The binder in these trials, a nanobody, covers a mixed surface on a bacterial toxin: charged helices, strands bearing aromatic and aliphatic side chains, and the loops around them. Every structure and binding outcome here comes from computation, and none has been measured.

Target sequence: MKDIRWNTEKNQKLIDERGISFENIVDYLERGEILEVFDHPNQDKYKAQKVFSIQITDYVYLVPFVETESEIFLKTIIPSRQATKKHRGGK

Starting binder: QVQLVESGGGLVQAGGSLRLSCAASGYTDSIDKMGWFRQAPGKEREGVAAMIWVNGRALYADSVKGRFTISRDKGKNTVYLQMDSLKPEDTATYYCAAEVLTPLLEFEKQWGQGTQVTVSS

This is the structural model for those sequences.
């Protein structure tokens, strides 16, 4: 697996506000527990970014990232009510 | 689009209490957090309290910590602000705000119309 990196200050903000960390995301990535990977929907602003869709407990998180030949850089962790509903059966 | 409707403002003497509410309607599945800002005449709008929707955590400005409590009714997409031990300095227009996730995975802020809180000495 490529090296996975992130901004440490952003990680602390995510822990403080949302109780979730990039380390949590890494655990899922290393186990291959990814629902999908898709291009960032705003390609005009975020060219070449992709998004992991990951279920953690009862919630789906969207994790934008940038990938190079040697590294994956995680940008943020976005809880998504829409993605959660879609995963649970499209209701 | 999310619409926000505030209620509960009014006139109260210093030391008194008020409870504000804000109900969200429309595309409420896009809500990432809801909370309250306030703006006194001649001052910049400032954050007061926020409710993080994924986990129910409350965040407060230092100036209101211990006096104000934000809570929610998750099923009604509604937040409440209980304001105790009110001071004349709390006099402001209070705005409900929601931070919503767009389809482009960006956060945008949506505002209510505001409700006046006036605290007399």
């Amino acid at each position: 697996m490529k090296d996975i990196r992130w901004n440490t200050e952003k990680n602390q903000k995510l822990i403080d506000e949302r109780g979730i960390s990039f380390e949590n995301i890494v655990d899922y990535l290393e186990r291959g527990e990814i629902l999908e990977v898709f291009d960032h929907p705003n390609q005009d602003k975020y060219k070449a970014q992709k998004v992991f869709s990951i279920q953690i407990t009862d919630y789906v998180y969207l994790v934008p990232f940038v990938e190079t030949e040697s590294e994956i850089f995680l940008k943020t962790i976005i809880p998504s009510r829409q993605a959660t509903k879609k995963h649970r059966g499209g209701k | 689009q999310v619409q926000l409707v505030e209620s509960g403002g009014g006139l109260v003497q210093a030391g008194g209490s008020l409870r504000l509410s804000c109900a969200a309607s429309g595309y409420t599945d896009s809500i990432d957090k809801m909370g309250w800002f306030r703006q006194a005449p001649g001052k910049e709008r400032e954050g007061v309290a926020a409710m993080i929707w994924v986990n129910g955590r409350a965040l407060y400005a230092d100036s209101v910590k211990g006096r104000f409590t934000i809570s929610r009714d998750k099923g009604k997409n509604t937040v409440y602000l209980q304001m105790d031990s009110l001071k004349p300095e709390d006099t402001a227009t209070y705005y409900c705000a929601a931070e919503v996730l767009t389809p482009l995975l960006e956060f945008e802020k949506q505002w209510g119309q505001g409700t006046q809180v006036t605290v007399s000495s």

Residues are numbered sequentially along each chain, without an antibody numbering scheme. The binder's CDR1 loop lies against target R81, Q82 and K85 and reaches R18. CDR2 meets target residues 15 to 18, Y59, P79 and R81, while CDR3 covers target H40 to N42, K45, V51, L62 and I78. Each trial makes mutations in the running best, initially the starting binder, and is compared with it.

Trial 1. Does the variant with Y27->T and R57->H retain less predicted affinity than the running best?

Prediction: No, it retains about the same. In CDR1, the shorter T27 loses the tyrosine's hydrogen bond to target Q82. In CDR2, H57 keeps arginine's bond to the backbone of target D16, drops the one to I15, and rests against E17, R18 and G19. Gains and losses may cancel, and neither mutation is kept.

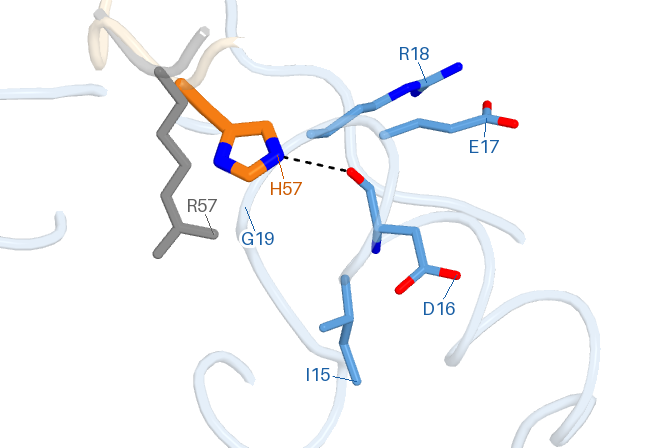
R57->H beside target I15 to G19, with the old binder laid onto the new pose, the old side chain gray, the new one orange and target residues blue. These views use one predicted model apiece and draw its polar contacts as dashes; the discussion ignores those that don't recur across predictions.

Trial 2. What happens to predicted affinity when Y27->D, R57->F and L59->F are introduced?

Prediction: It holds roughly steady. Binder position 27 again lets go of target Q82. In CDR2, F57 exchanges backbone hydrogen bonds for packing along target D16 to G19, and F59 settles against E17. This stretch appears to accept rings without rewarding them, so the running best stands.

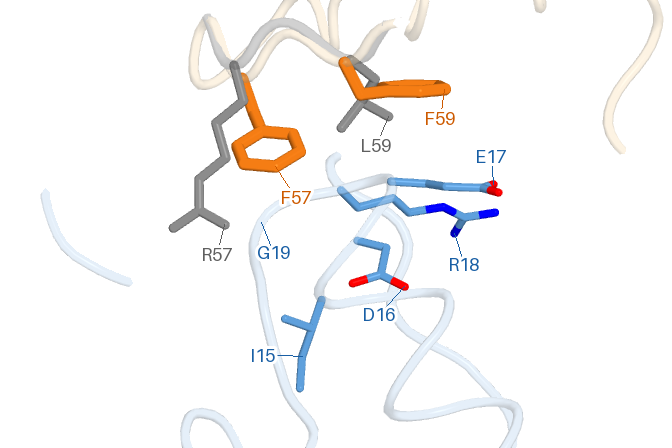
R57->F and L59->F near target I15 to G19, with the old binder laid onto the new pose.

Trial 3. How would you characterise the computed outcome of W53->D with L104->F?

Prediction: Improved binding. In CDR2, tryptophan only leans on target R81, whereas aspartate forms a salt bridge with it and a hydrogen bond to target Y59. In CDR3, F104 covers target P41 and N42 as leucine does. Charge pairing is the likelier cause, though neither mutation is tried alone. Both enter the running best.

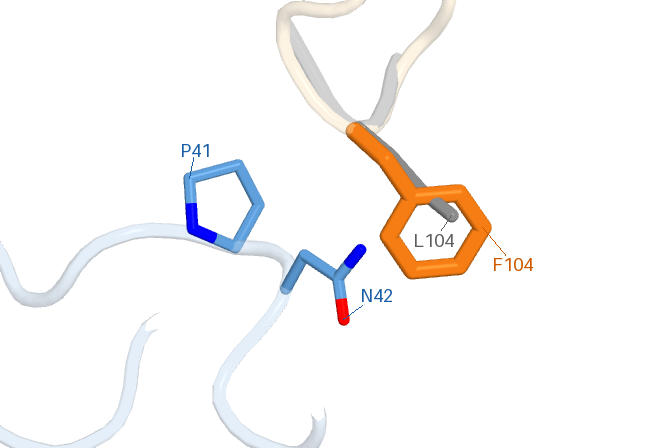
L104->F against target P41 and N42.

Trial 4. Are T28->D, F104->A and E106->D together expected to be a help, a hindrance or neither?

Prediction: A hindrance. Binder position 28 loses its backbone hydrogen bond to target R81, as does framework K76, and framework N77 releases R81 too. A104 only grazes target H40 to N42, while D106 preserves the salt bridge to target K45 and adds a bond to Y46. The loosening around R81 may be the cost. The variant is dropped.

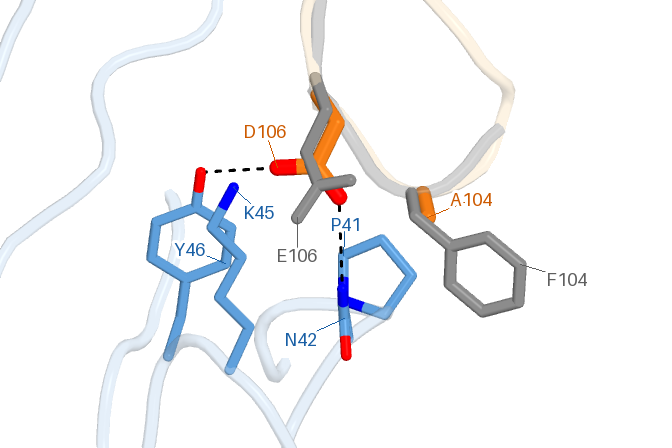
E106->D and F104->A near target P41, N42, K45 and Y46.

Trial 5. Is predicted affinity lower with V54->I, L105->G and E106->Q?

Prediction: Yes, far lower, and the variant cannot be placed reliably on the target. In the running best, V54 nestles against target Y59, Y61 and P79, L105 covers target H40, P41 and V51, and E106 pairs with target K45. The mutations enlarge the first, strip away the second and neutralise the third. Any could be responsible, and none is kept.

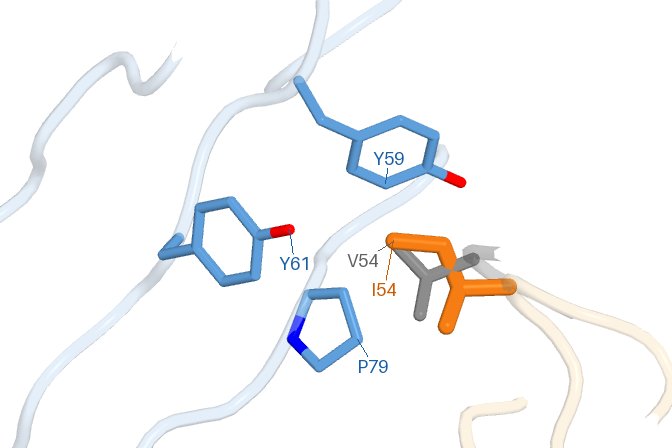
V54->I beside target Y59, Y61 and P79.

Trial 6. Where does modelled affinity go with L59->Q and F104->G?

Prediction: It rises. Binder Q59 just brushes target E17, where leucine has no lasting contact, and G104 gives up the ring's packing on target P41 and N42. Binder E106 shifts its hydrogen bond from target N42 to Y46. These contacts hardly explain the gain, though glycine might let CDR3 bend more comfortably. Both mutations are carried forward.

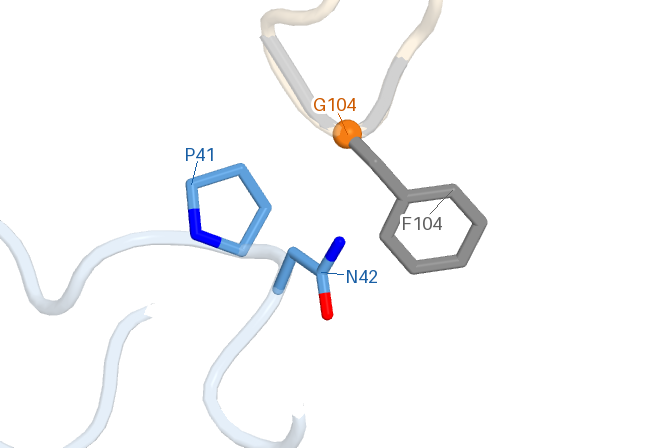
F104->G next to target P41 and N42.

Trial 7. What binding outcome is computed for T28->N, K33->N and D53->E?

Prediction: Impaired binding. N28 keeps the backbone bond to target R81. N33 gains a hydrogen bond to the backbone of target E17, where lysine makes no stable contact, and the longer E53 retains the R81 salt bridge while reaching target Y59. However, binder D32 loses its salt bridge to target R18, and binder N55 its bonds to the E17 and R18 backbone, which may outweigh the gains. The running best stays.

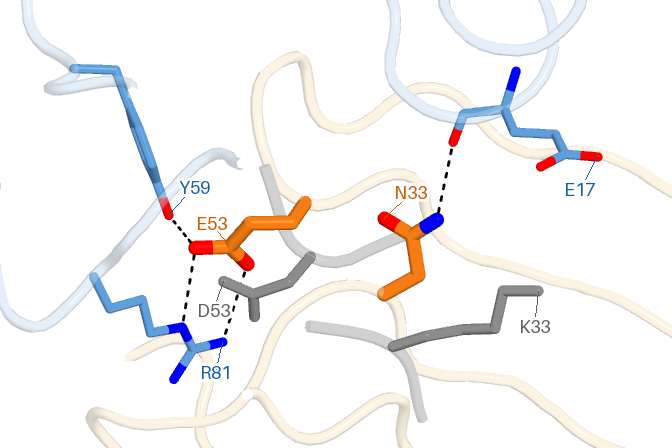
D53->E and K33->N with target E17, Y59 and R81.

Trial 8. What is your verdict on the predicted effect of T28->N, D32->S and D53->E: help, hindrance or neither?

Prediction: A hindrance. N28 now only skims target R81, and uncharged S32 gives up the salt bridge to target R18. E53 still pairs with R81. New salt bridges, from binder D29 to target R81 and binder K33 to target E17, apparently fail to compensate, and the set is discarded.

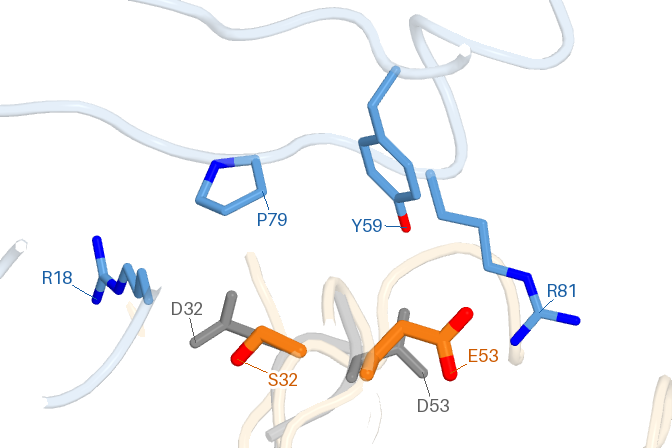
D53->E and D32->S among target R18, Y59, P79 and R81.

Trial 9. Does the variant with T28->N, D32->S and K33->N retain less computed affinity?

Prediction: Yes, much less. Binder position 28 loses its bond to target R81, and position 32 its pairing with target R18. N33 reaches the backbone of target E17, but binder N55 and R57 lose backbone bonds along target D16 to R18. Weaker anchoring of both loops is a plausible cause. Nothing is carried forward.

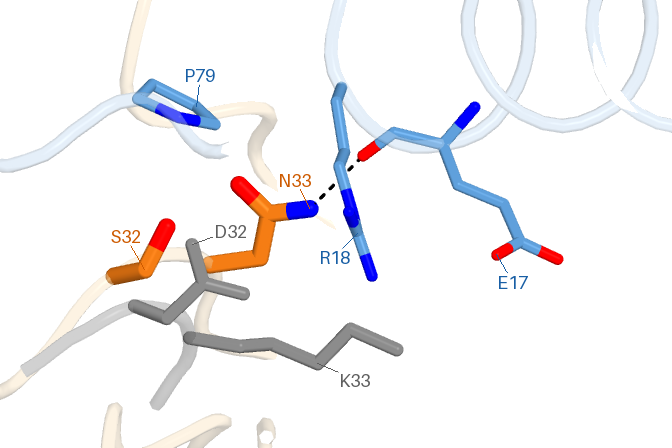
D32->S and K33->N near target E17, R18 and P79.

Trial 10. What happens to expected affinity when D53->N, N55->F and F107->L are introduced?

Prediction: It falls sharply, with no trustworthy pose to inspect. Position 53 loses the charge that pairs with target R81. A phenylalanine side chain cannot make N55's hydrogen bonds to the backbone of target E17 and R18, and CDR3 loses the ring lying on target I78. The effects cannot be separated, and the running best remains.

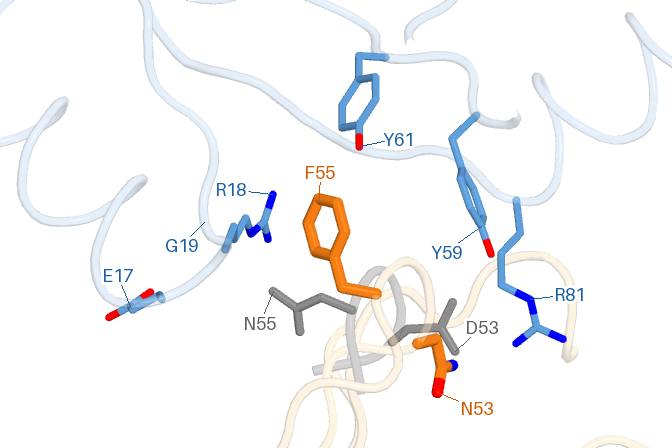
N55->F and D53->N with target E17, R18, G19, Y59, Y61 and R81.

Trial 11. How would you describe the modelled outcome of T28->N with D53->E?

Prediction: Impaired binding. E53 preserves the salt bridge to target R81, and binder D29 adds another, but binder positions 28 and 76 lose their backbone bonds to that arginine. Charge pairing alone seems insufficient here, and threonine's branched side chain may help shape CDR1. The pair is dropped.

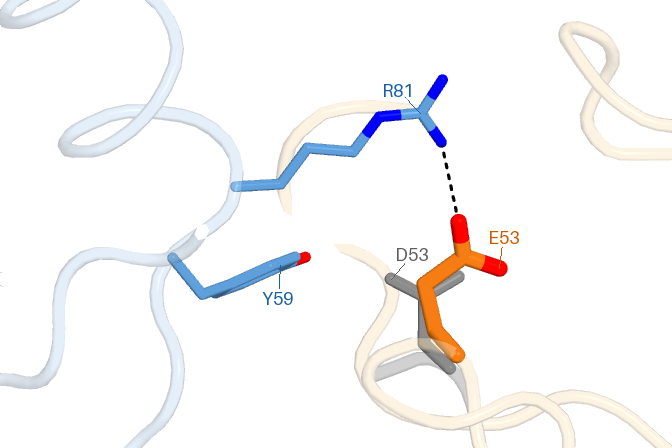
D53->E beside target Y59 and R81.

Trial 12. Should we expect D32->S with D53->E to help binding, hinder it or do neither?

Prediction: They hinder it. E53 engages both R81 and Y59 on the target, and binder F107 gains packing on target R18, but S32 finds no lasting partner in place of the R18 salt bridge. In this setting the exchange appears unprofitable, so the running best is unchanged.

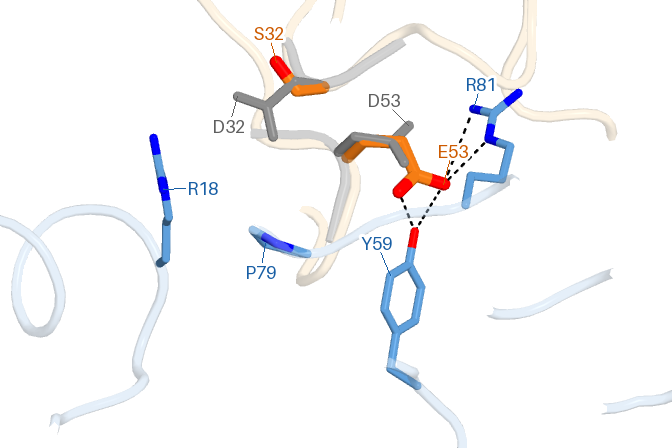
D53->E and D32->S with target R18, Y59, P79 and R81.

Trial 13. Is predicted affinity lower with T28->N and K33->N?

Prediction: Yes, by a wide margin, and no dependable pose emerges. In the running best, T28 holds target R81 through a backbone bond and K33 has no stable partner. Trial 7 has both mutations plus D53->E and fares less badly, suggesting that glutamate supports this altered CDR1. Neither mutation is kept.

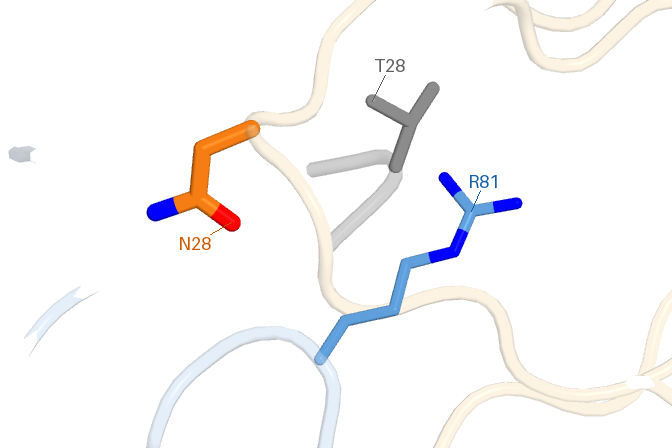
T28->N near target R81, with the variant laid onto the earlier design's pose.

Trial 14. What becomes of computed affinity with D32->M and V54->A?

Prediction: It drops steeply, leaving the binder's placement uncertain. Methionine cannot form D32's salt bridge to target R18, and alanine offers less surface than valine to target Y59, Y61 and P79. A poorly filled hydrophobic patch may contribute, but neither mutation is isolated. The variant is set aside.

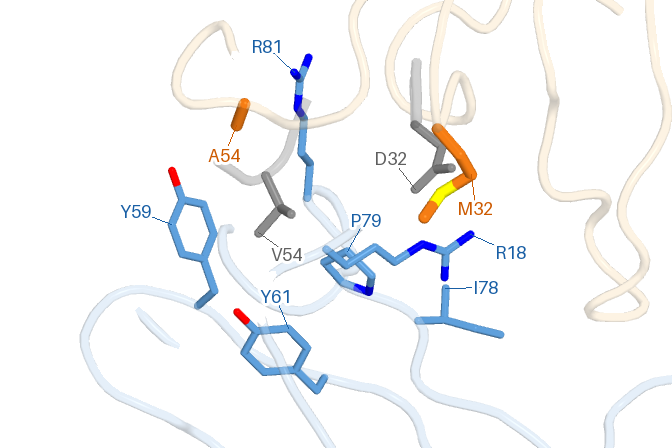
V54->A and D32->M among target R18, Y59, Y61, I78, P79 and R81.

Trial 15. Characterise the predicted outcome of I31->V with D53->G.

Prediction: Severely impaired binding. V31 loses isoleucine's light touch on target R81, and G53, without the R81 salt bridge, merely grazes target E17. CDR1 shifts, with binder T28 moving from target R81 to Q82 and binder D29 losing its salt bridge to target K85. The acid at 53 probably helps hold both loops in register. The running best stands.

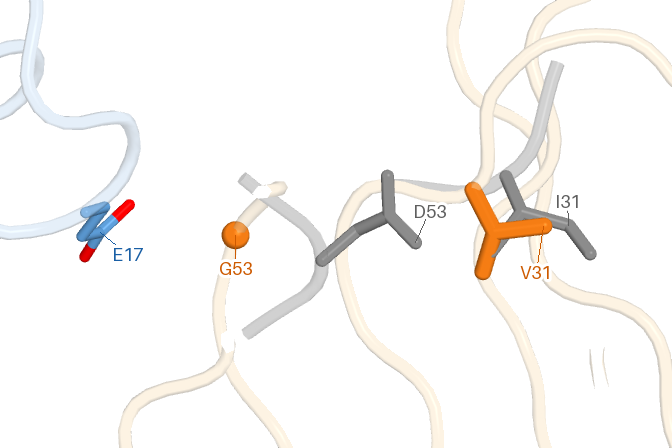
D53->G and I31->V with target E17, the old binder laid onto the new pose.

Trial 16. Are D29->E and G104->S modelled as a help, a hindrance or neither?

Prediction: A hindrance. E29 keeps the salt bridge to target K85 and the backbone bond to Q82 but no longer lies against R81. Like glycine, S104 only brushes target H40 to N42, and binder F107 leaves target I78. The lost packing may matter, though the cause is unclear. Both mutations are dropped.

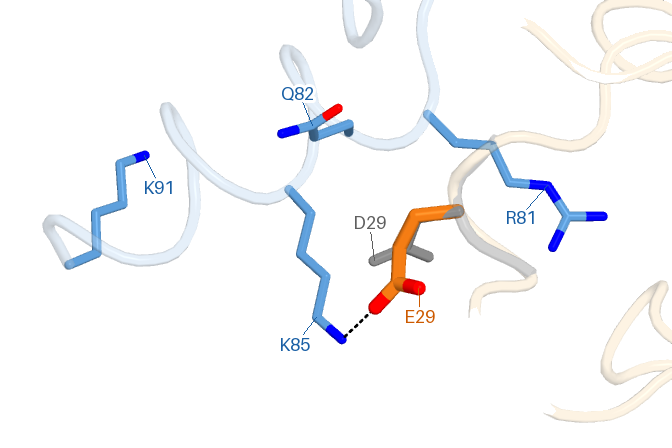
D29->E beside target R81, Q82, K85 and K91.

Trial 17. Does the variant with R57->N and L105->I retain less predicted affinity?

Prediction: Yes, far less. N57 loses arginine's bonds to the backbone of target I15 and D16 and, unlike histidine or phenylalanine earlier, offers no packing instead. I105 adds target F38 and L62 to leucine's contacts, although its branching near the backbone could strain CDR3. Either may be at fault, and neither is retained.

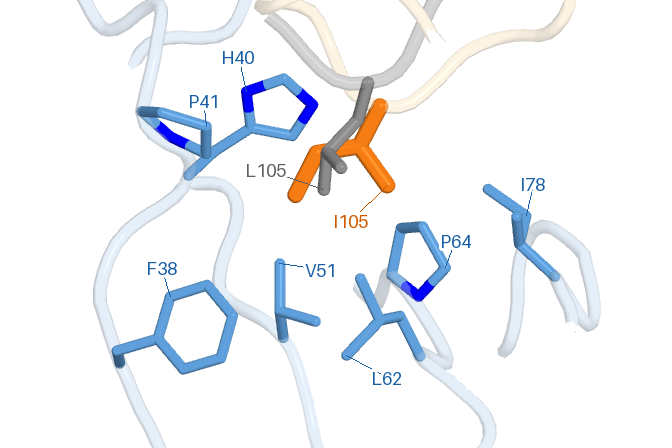
L105->I among target F38, H40, P41, V51, L62, P64 and I78.

Trial 18. How does modelled affinity respond to I52->L and L101->F?

Prediction: It falls a long way. In CDR2, L52 presses on target E17 and R18, which isoleucine hardly reaches. In CDR3, F101 keeps target I78 and adds R18. Meanwhile binder N55 loses its bond to target E17, and binder L105 leaves target V51, so crowding around R18 may displace useful contacts. The running best stays.

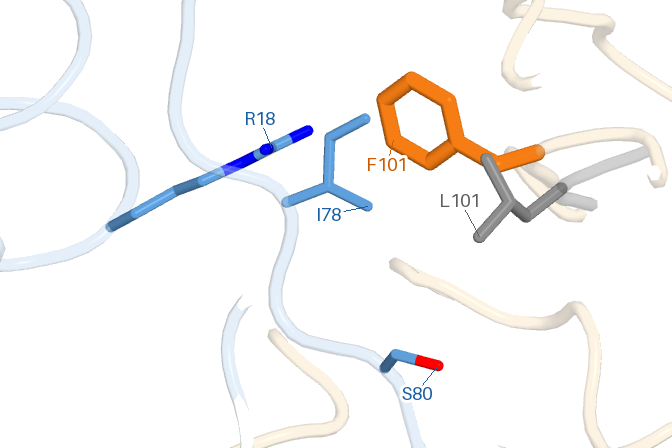
L101->F against target R18, I78 and S80.

Trial 19. What binding outcome is computed for D32->S, K33->N and D53->E?

Prediction: Improved binding. S32 trades the target R18 salt bridge for a light touch on P79 and R81. N33 bonds to the backbone of target E17, while binder N55 releases E17 and R18. E53 pairs with target R81 and both bonds to and rests on target Y59. Binder I31 gains a hold on R81, and binder Y27 bonds to target Q82. Adding K33->N to the mutations of trial 12 reverses the outcome, yet it accompanies losses elsewhere, always alongside T28->N. Its benefit therefore seems to depend on its neighbours. All three mutations are kept.

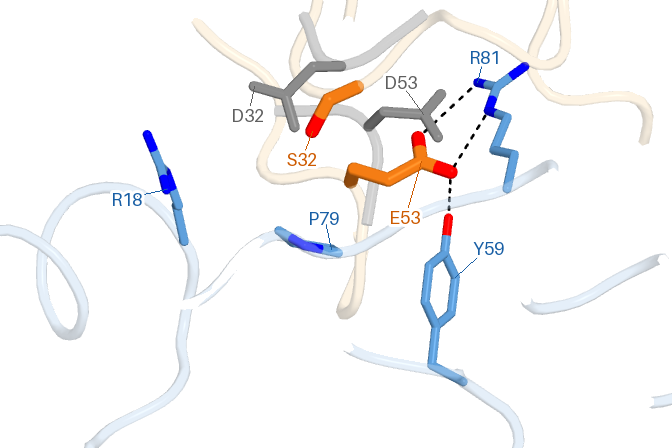
D53->E and D32->S beside target R18, Y59, P79 and R81.

This design is the overall best. It differs from the start by D32->S, K33->N, W53->E, L59->Q and L104->G, has a confidently modelled interface, and is predicted to bind far better.

Final binder: QVQLVESGGGLVQAGGSLRLSCAASGYTDSISNMGWFRQAPGKEREGVAAMIEVNGRAQYADSVKGRFTISRDKGKNTVYLQMDSLKPEDTATYYCAAEVLTPGLEFEKQWGQGTQVTVSS

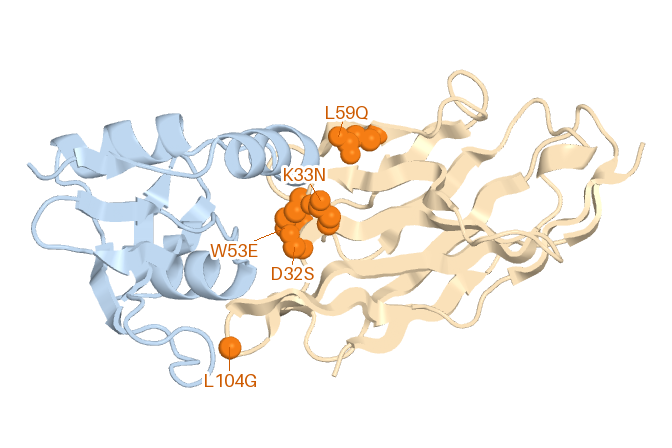
The whole final complex, with the target pale blue, the binder pale orange and the side chains that differ from the start as orange spheres.

So what does this target want from a binder? The predictions favor an interface centred on target R81, met by an acid at binder position 53 and by hydrogen bonds from T28, I31 and framework K76 and N77. Glutamate at 53 is favored in company with small, neutral S32 and N33, the latter reaching the backbone of target E17. Binder D29 and E106 supply the acids for target K85 and K45.

The favored hydrophobic contacts are V54 on target Y59, Y61 and P79, L105 on target H40, P41, V51 and L62, and L101 and F107 on target I78. Binder position 104 needs no side chain, and a polar glutamine suits binder position 59.

The predictions argue against removing the charge at 53, replacing T28, altering V54 or L105, and adding bulk at 52 and 101 around target R18, though each warning comes from combined mutations. They favor judging neighbouring mutations together, since extra contacts alone do not ensure better predicted binding.